The target is a putative antibiotic biosynthesis monooxygenase from bacteria.

Target sequence: MIVMIVVRITLNVRAEKQMELLQTLLSLIEPVKKEKGCKSYAIFCDIKDKNSFCIMEEWTTQKDLNRHLKSLRFGVLLGTKPLLQKPPIVRIHTKAGVQGMAAVEEARAQGGE

Starting nanobody, numbered sequentially along the chain: DVQLVESGGGLVQAGGSLGLSCAASGTIRLILAMGWYRQAPGKQREMVATSFIGGYTEYADSAKGRFTISRDNAKNTVYLQMNSLKPEDTAVYYCNYLVLLASRTAKEYWGQGTQVTVSS

The two are predicted to dock like this:
């Protein structure tokens, strides 16, 4: 059975950095969609709050997700922290439950791409 | 297109220091990440340090406390200061840039590598 994993990432950007965040996020779409196991990668912005962005990812396996979390591309996403009002919020939904940023940190501690 | 040129490698005694630099030339719109990887004989290429746009940095555990990555965005140049070098740091060091292209895709570029040799 292939387990579908959903990743939700919330980014609250500082108003003067909105375009820089958007450019960075747009640069990641095609490279991430080409990663093995990526079923979807989409960016949403709150219609009522132009500083609130959400990234939705779907992955087929934990192995493929872990490779993504270790990747240079995911590092670019984490590198947007100075543009944000608060730390990014990560929620990883699997059949075992919901994980947060600690799972990202754990995966990246095993080395990069 | 983009071309990367590393410099600063060489032979040094254990405990010594070396500085590496990597300059990017060509048509560059935006650099999302600049970093250093290394490959020792018989081992897989591994990340040493990466500097991301916005100033976030990551280091391999083996590099923390001894190596410092820095960047000069105006010159499209990344540096790696390596202190307290050990024989196990002997490797070919490669710079790696993640560059945003006009097509709005990101592409990785690699240098040709520079040899660092640390003698005991």
């Amino acid at each position: 059975m292939i387990v579908m994993i959903v990743v939700r990432i919330t980014l609250n950007v500082r108003a003067e950095k909105q375009m820089e965040l958007l450019q960075t996020l747009l640069s990641l779409i095609e490279p991430v969609k080409k990663e093995k196991g990526c079923k979807s990668y989409a960016i949403f912005c709150d219609i009522k709050d132009k500083n609130s962005f959400c990234i939705m990812e779907e992955w087929t396996t934990q192995k493929d997700l872990n490779r993504h979390l270790k990747s240079l591309r995911f590092g670019v996403l984490l590198g947007t922290k100075p543009l944000l009002q608060k730390p990014p919020i990560v929620r990883i939904h699997t059949k075992a439950g919901v994980q947060g940023m600690a799972a990202v940190e754990e995966a990246r501690a095993q080395g990069g791409e | 297109d983009v071309q990367l040129v590393e410099s600063g490698g060489g032979l040094v005694q254990a405990g010594g220091s070396l500085g590496l630099s990597c300059a990017a030339s060509g048509t560059i719109r935006l650099i999302l990440a600049m970093g250093w990887y290394r490959q020792a004989p018989g081992k897989q290429r591994e990340m040493v340090a990466t500097s991301f746009i916005g100033g976030y940095t990551e280091y391999a555990d083996s590099a923390k406390g001894r190596f410092t990555i820095s960047r000069d965005n105006a010159k499209n140049t990344v540096y790696l200061q390596m202190n307290s070098l050990k024989p196990e740091d002997t490797a070919v060091y490669y710079c790696n840039y993640l560059v945003l292209l006009a097509s709005r895709t990101a592409k990785e570029y690699w240098g040709q590598g520079t040899q660092v040799t640390v003698s005991s």

All structures and binding outcomes here are computed predictions, not measurements.

## Design 1: Leu32Ile

Leu32, in the binder's CDR1, rests against target Val76 and is changed to its isomer, isoleucine. Predicted binding is reduced, so the starting nanobody remains the working design. The variant has no reliable pose from which to read contacts. Branching closer to the backbone may suit this spot less well.

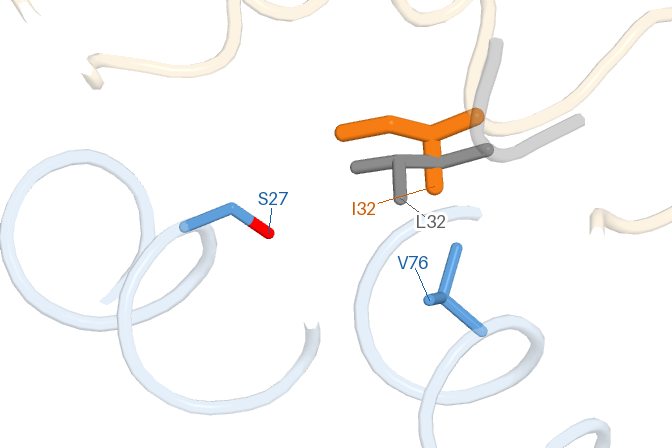
Leu32Ile beside target Ser27 and Val76, with the old side chain in gray, the new one in orange and target residues in blue. The close-ups each come from a single predicted structure, whose polar contacts are dashed; some don't hold up in repeat predictions, and the text doesn't count them.

## Design 2: Leu98Phe

In CDR3, Leu98 touches only target Leu72, and phenylalanine takes its place. Predicted affinity is much higher, and this becomes the working design.

The ring keeps Leu72 and adds target Pro31, Arg73 and Val76, bridging two helical stretches. In CDR1, binder Leu30 now meets target Gln23, and binder Leu32 meets target Ser27. The larger nonpolar side chain probably fills space that leucine leaves open.

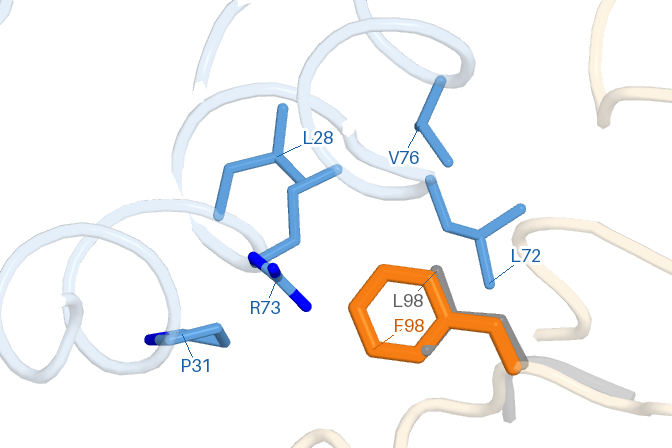
Leu98Phe among target Leu28, Pro31, Leu72, Arg73 and Val76.

## Design 3: Phe52Tyr/Tyr56Trp

Two CDR2 aromatics change together: Phe52, which lies on target Leu72, Gly75 and Val76, and Tyr56, which covers target Leu78 and Gly79. The pair is expected to enhance affinity, and both changes are carried forward.

Tyr52 retains the old contacts, adds target Gly79 and hydrogen-bonds to target Arg108. Trp56 extends its coverage to target Lys81 and Pro82. Glycines leave a helix surface open to flat rings, which may explain why aromatics suit this patch. The gain could come from the hydroxyl, the broader ring or both.

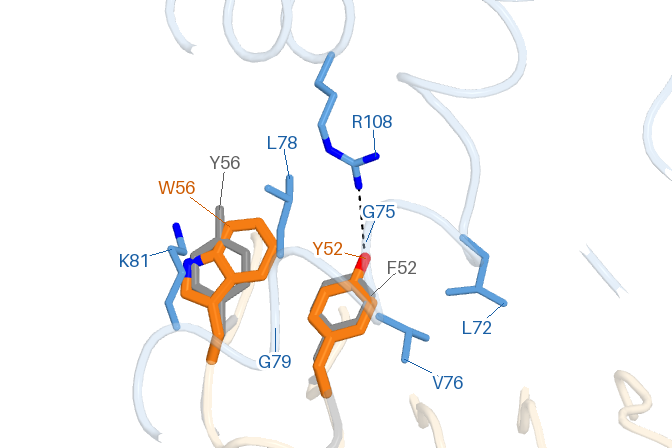
Phe52Tyr/Tyr56Trp with target Leu72, Gly75, Val76, Leu78, Gly79, Lys81 and Arg108.

## Design 4: Tyr52Ser

Serine replaces binder Tyr52, which contacts target Leu72, Gly75, Val76 and Gly79 and bonds to Arg108. The variant scores far below the working design and is dropped. Its placement on the target is uncertain. Serine has a hydroxyl, but is probably too short to reach the arginine or cover the helix.

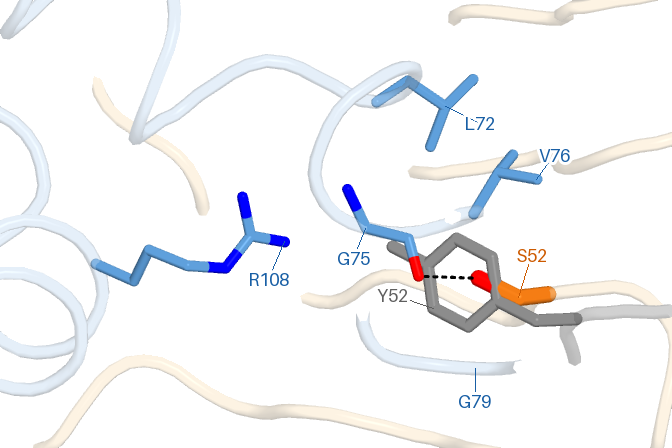
Tyr52Ser near target Leu72, Gly75, Val76, Gly79 and Arg108.

## Design 5: Tyr52Val

The same tyrosine, lying along the target helix from Leu72 to Gly79, becomes a small, nonpolar valine. Predicted affinity is much lower, and Tyr52 stays. No dependable complex emerges. Hydrophobic character alone seems insufficient without the reach and flat face of a ring.

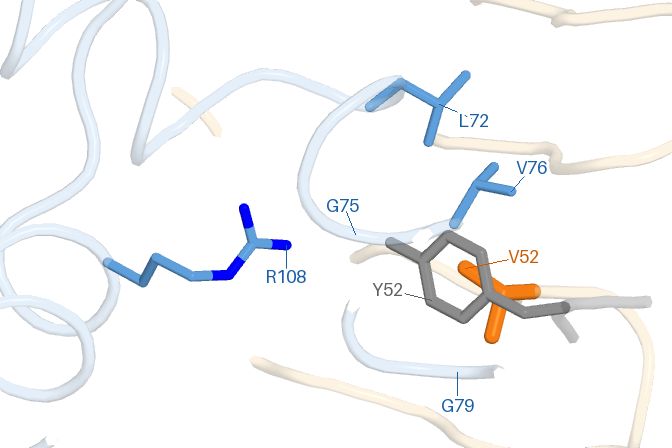
Tyr52Val with target Leu72, Gly75, Val76, Gly79 and Arg108.

## Design 6: Glu58Asp/Phe98Met

Glu58 in CDR2, which forms a salt bridge with target Arg108, is shortened to aspartate. Binder Phe98, in contact with target Pro31, Leu72, Arg73 and Val76, becomes methionine. Together they are expected to reduce affinity sharply, and neither is kept.

Asp58 preserves the salt bridge, while Met98 holds only Leu72 and Arg73. Target Ser27 loses binder Leu32 but gains packing and a backbone-to-backbone hydrogen bond from binder Ala106. Thinner packing at position 98 is a plausible cause, though a cost from the shorter acid cannot be excluded.

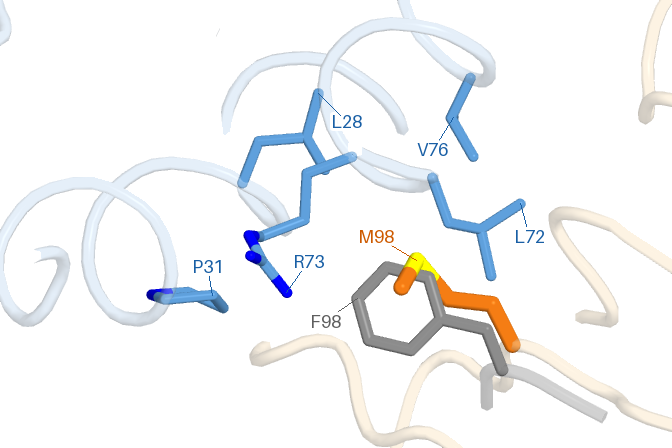
The Phe98Met change among target Leu28, Pro31, Leu72, Arg73 and Val76.

## Design 7: Tyr52Arg

Binder Tyr52, with its ring on the target helix and its hydrogen bond to Arg108, is exchanged for arginine. Predicted binding is greatly reduced, leaving the working design as it is. The new contacts cannot be assigned with confidence. A positive charge is likely unwelcome on a nonpolar patch close to target Arg108.

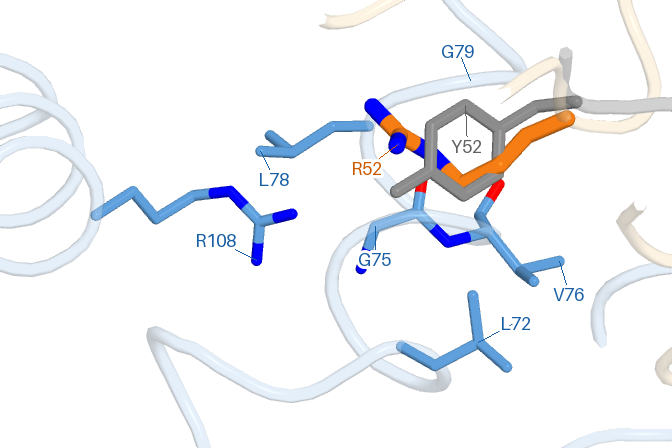
Tyr52Arg laid onto the working design's pose, with target Leu72, Gly75, Val76, Leu78, Gly79 and Arg108.

## Design 8: Tyr52Lys

Lysine, long and flexible, replaces binder Tyr52 over target Leu72, Gly75, Val76 and Gly79. This design scores far below the working design and is set aside. It yields no trustworthy pose. As with arginine, the likely costs are the missing ring and a charge that is hard to bury.

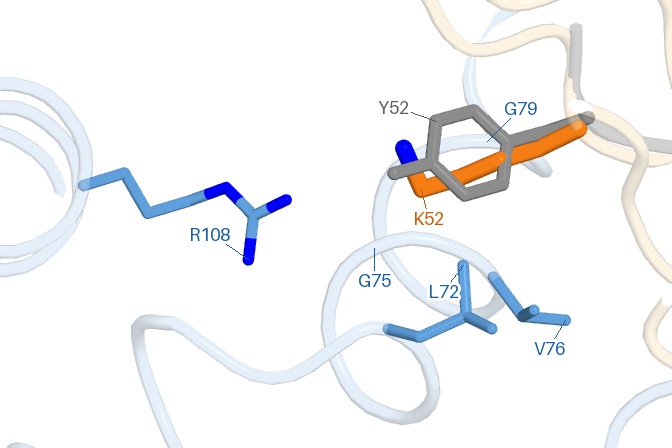
Tyr52Lys overlaid on the working design's pose, with target Leu72, Gly75, Val76, Gly79 and Arg108.

## Design 9: Leu100Ile

Leu100 in CDR3 touches target Ser27 and is changed to isoleucine. Predicted binding is essentially unchanged, and the working design keeps leucine. Ile100 makes the same contact, suggesting that this light touch depends little on where the side chain branches.

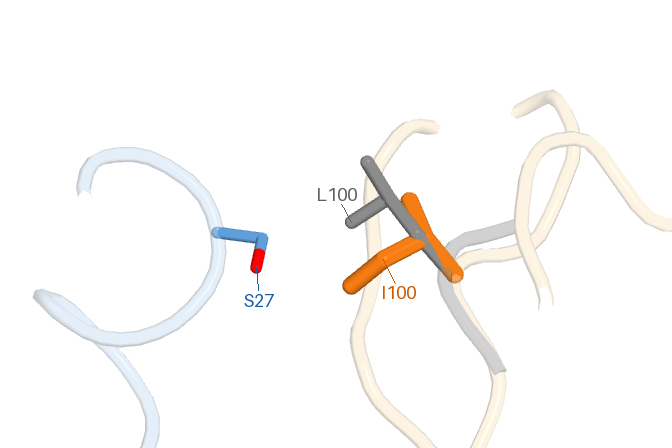
Leu100Ile next to target Ser27.

## Design 10: Gly54Phe

Gly54 in CDR2 only grazes target Glu20, Gly79, Pro82 and Leu83. With phenylalanine there, predicted binding is improved, and the change joins the working design.

Phe54 settles against target Thr24, Thr80, Pro82 and Leu83. Binder Ala33 gains target Leu72 and binder Trp56 gains target Gly75, while binder Tyr52 gives up target Gly79. The ring probably helps by burying a largely nonpolar surface that glycine cannot cover.

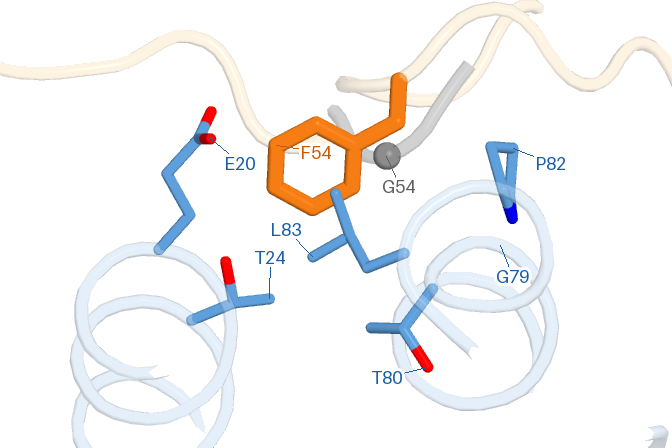
Gly54Phe with target Glu20, Thr24, Gly79, Thr80, Pro82 and Leu83.

## Design 11: Phe98Ile

Binder Phe98 now contacts target Leu28, Pro31, Leu72, Arg73 and Val76, and is changed to isoleucine. The variant scores about level with the working design, so Phe98 is retained.

Ile98 keeps Leu72, Arg73 and Val76. Elsewhere, binder Tyr52 regains target Gly79, binder Trp56 trades target Gly75 for Lys81, and binder Phe54 loses target Thr24. Target Gln23 passes from binder Leu30 to Leu100. A ring thus appears dispensable at position 98 in this setting. Reaching Val76 may matter more, since phenylalanine and isoleucine do so while leucine and methionine, in earlier designs, do not.

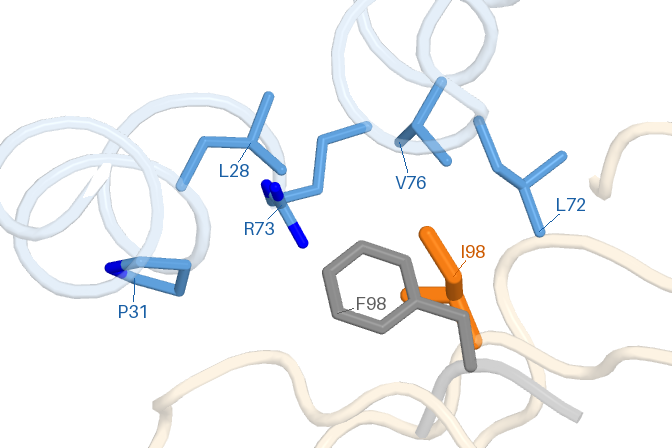
Phe98Ile among target Leu28, Pro31, Leu72, Arg73 and Val76.

## Design 12: Tyr52Phe/Phe54Gly

Two binder residues return to their starting identities. Tyr52 touches target Leu72, Gly75 and Val76 and bonds to Arg108, while Phe54 covers target Thr24, Thr80, Pro82 and Leu83. Predicted affinity is far lower, and both changes are discarded.

Phe52 still lies on the helix but lacks the hydrogen bond, and Gly54 hardly reaches the target. Binder Ala33 and Phe98 also lose target Leu72 and Leu28, respectively. The drop exceeds the earlier gain from Gly54Phe, hinting that the tyrosine hydroxyl contributes too.

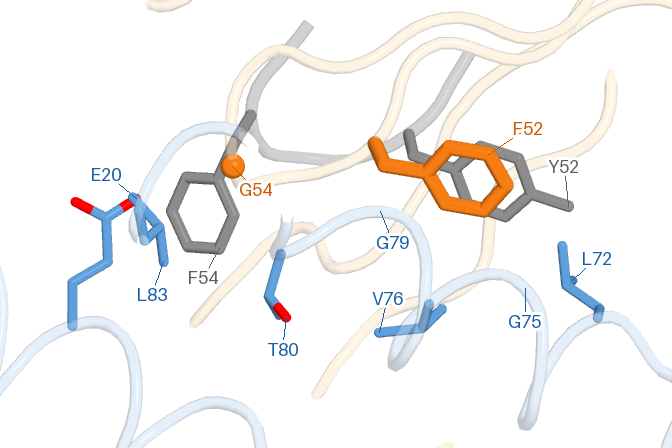
Tyr52Phe/Phe54Gly with target Glu20, Leu72, Gly75, Val76, Gly79, Thr80 and Leu83.

## Design 13: Tyr52Asp

Aspartate puts a negative charge in place of binder Tyr52, the hydrogen-bond partner of target Arg108. The change is expected to reduce affinity greatly and is not adopted. No well-defined pose results. Aspartate is probably too short to pair with the arginine, leaving its charge against nonpolar target Leu72 and Val76.

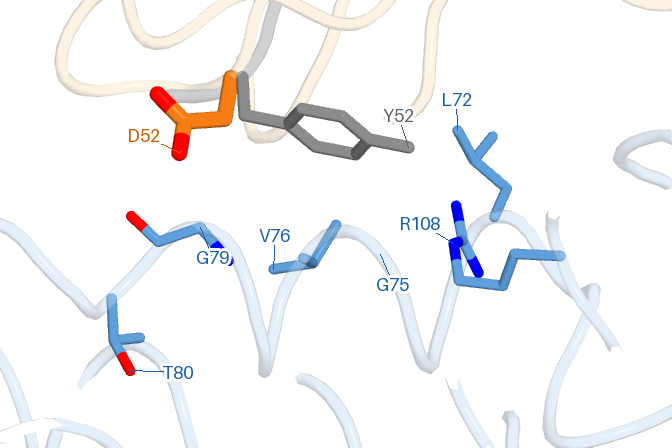
Tyr52Asp laid onto the working design's pose, with target Leu72, Gly75, Val76, Gly79, Thr80 and Arg108.

## Design 14: Leu32Val

Binder Leu32, touching target Ser27 and Val76, is trimmed to valine. Predicted binding falls steeply, and leucine stays. The modeled complex is too uncertain to show contacts. Valine branches near the backbone like isoleucine and is smaller still, so leucine's reach and shape may both matter.

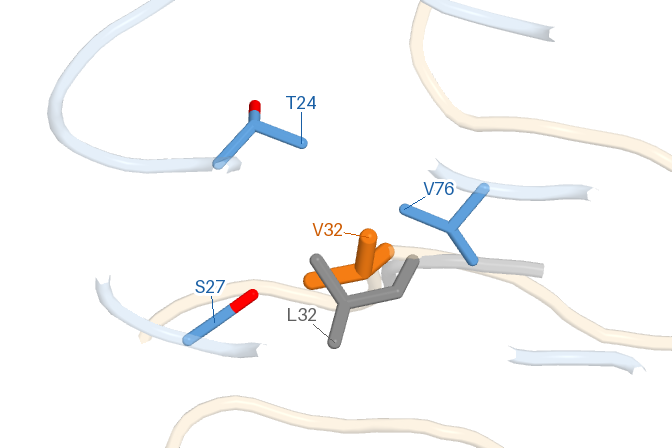
Leu32Val near target Thr24, Ser27 and Val76.

## Design 15: Phe98Glu

Glutamate replaces binder Phe98 amid target Leu28, Pro31, Leu72, Arg73 and Val76. The result scores far below the working design, which keeps Phe98. The variant cannot be placed reliably. Burying a carboxylate among mostly nonpolar residues likely costs more than any attraction to Arg73 returns.

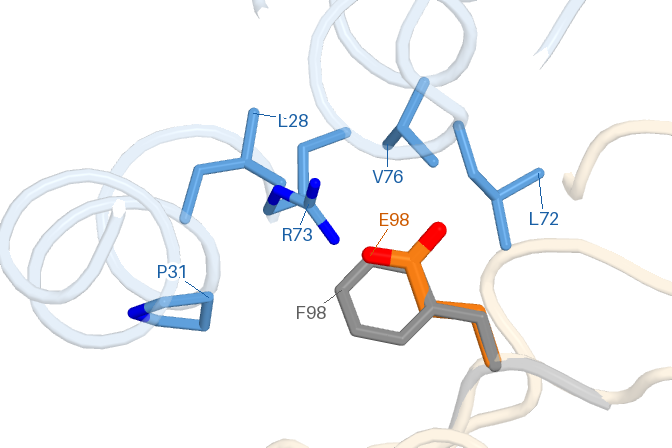
Phe98Glu overlaid on the working design's pose, with target Leu28, Pro31, Leu72, Arg73 and Val76.

## Design 16: Leu32Trp/Leu100Ile

Binder Leu32, against target Ser27 and Val76, grows to tryptophan, while binder Leu100, also on Ser27, becomes isoleucine. Predicted affinity is much lower, and neither change is carried forward.

Trp32 keeps both contacts and adds target Leu28, but binder Phe98 loses that same residue, and Ile100 has no consistent contact. Binder Leu30 and Trp56 lose target Gln23 and Gly75, respectively. Because Leu100Ile alone is neutral in an earlier design, crowding by tryptophan is the likelier cause, although the changes may interact.

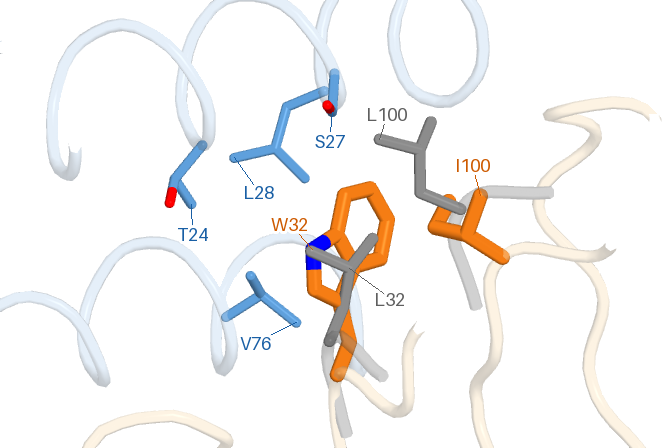
Leu32Trp/Leu100Ile with target Thr24, Ser27, Leu28 and Val76.

## The final design

Design 10 is the best overall. It carries Phe52Tyr/Gly54Phe/Tyr56Trp/Leu98Phe, its interface is modeled with confidence, and its predicted affinity is far higher than the starting nanobody's.

Final sequence: DVQLVESGGGLVQAGGSLGLSCAASGTIRLILAMGWYRQAPGKQREMVATSYIFGWTEYADSAKGRFTISRDNAKNTVYLQMNSLKPEDTAVYYCNYFVLLASRTAKEYWGQGTQVTVSS

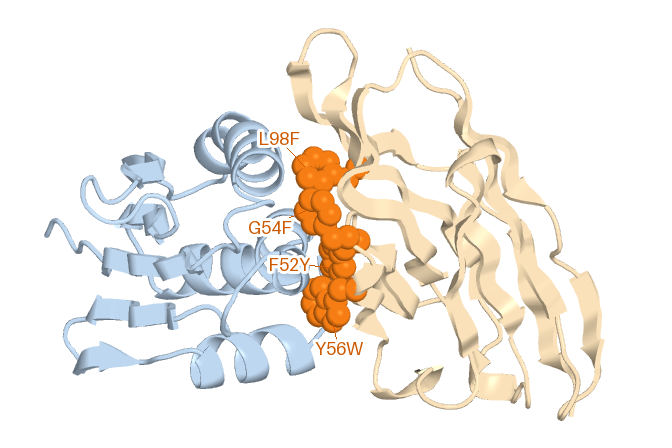
The whole final complex, with the target in pale blue, the binder in pale orange and the side chains that differ from the start as orange spheres.

## What this target wants

The predictions favor broad nonpolar coverage of the target's helical surface from Leu72 to Leu83 and from Gln23 to Pro31. In CDR2 this means aromatics: Tyr52 on the helix and bonded to target Arg108, Phe54 by target Pro82 and Leu83, and Trp56 over target Leu78 and Gly79, though tryptophan's separate benefit is unresolved. Binder position 98 does best with a hydrophobic side chain that reaches target Leu72, Arg73 and Val76, either phenylalanine or isoleucine. Position 32 favors leucine, while position 100 accepts leucine or isoleucine.

The final model also has salt bridges from binder Glu58 to target Arg108 and from binder Glu108 to target Arg73, plus a hydrogen bond from framework Tyr37 to the backbone of target Glu113. None of these is tested alone.

The predictions argue against small or charged residues at binder position 52, a return to glycine at 54, glutamate at 98, and isoleucine, valine or, probably, tryptophan at 32.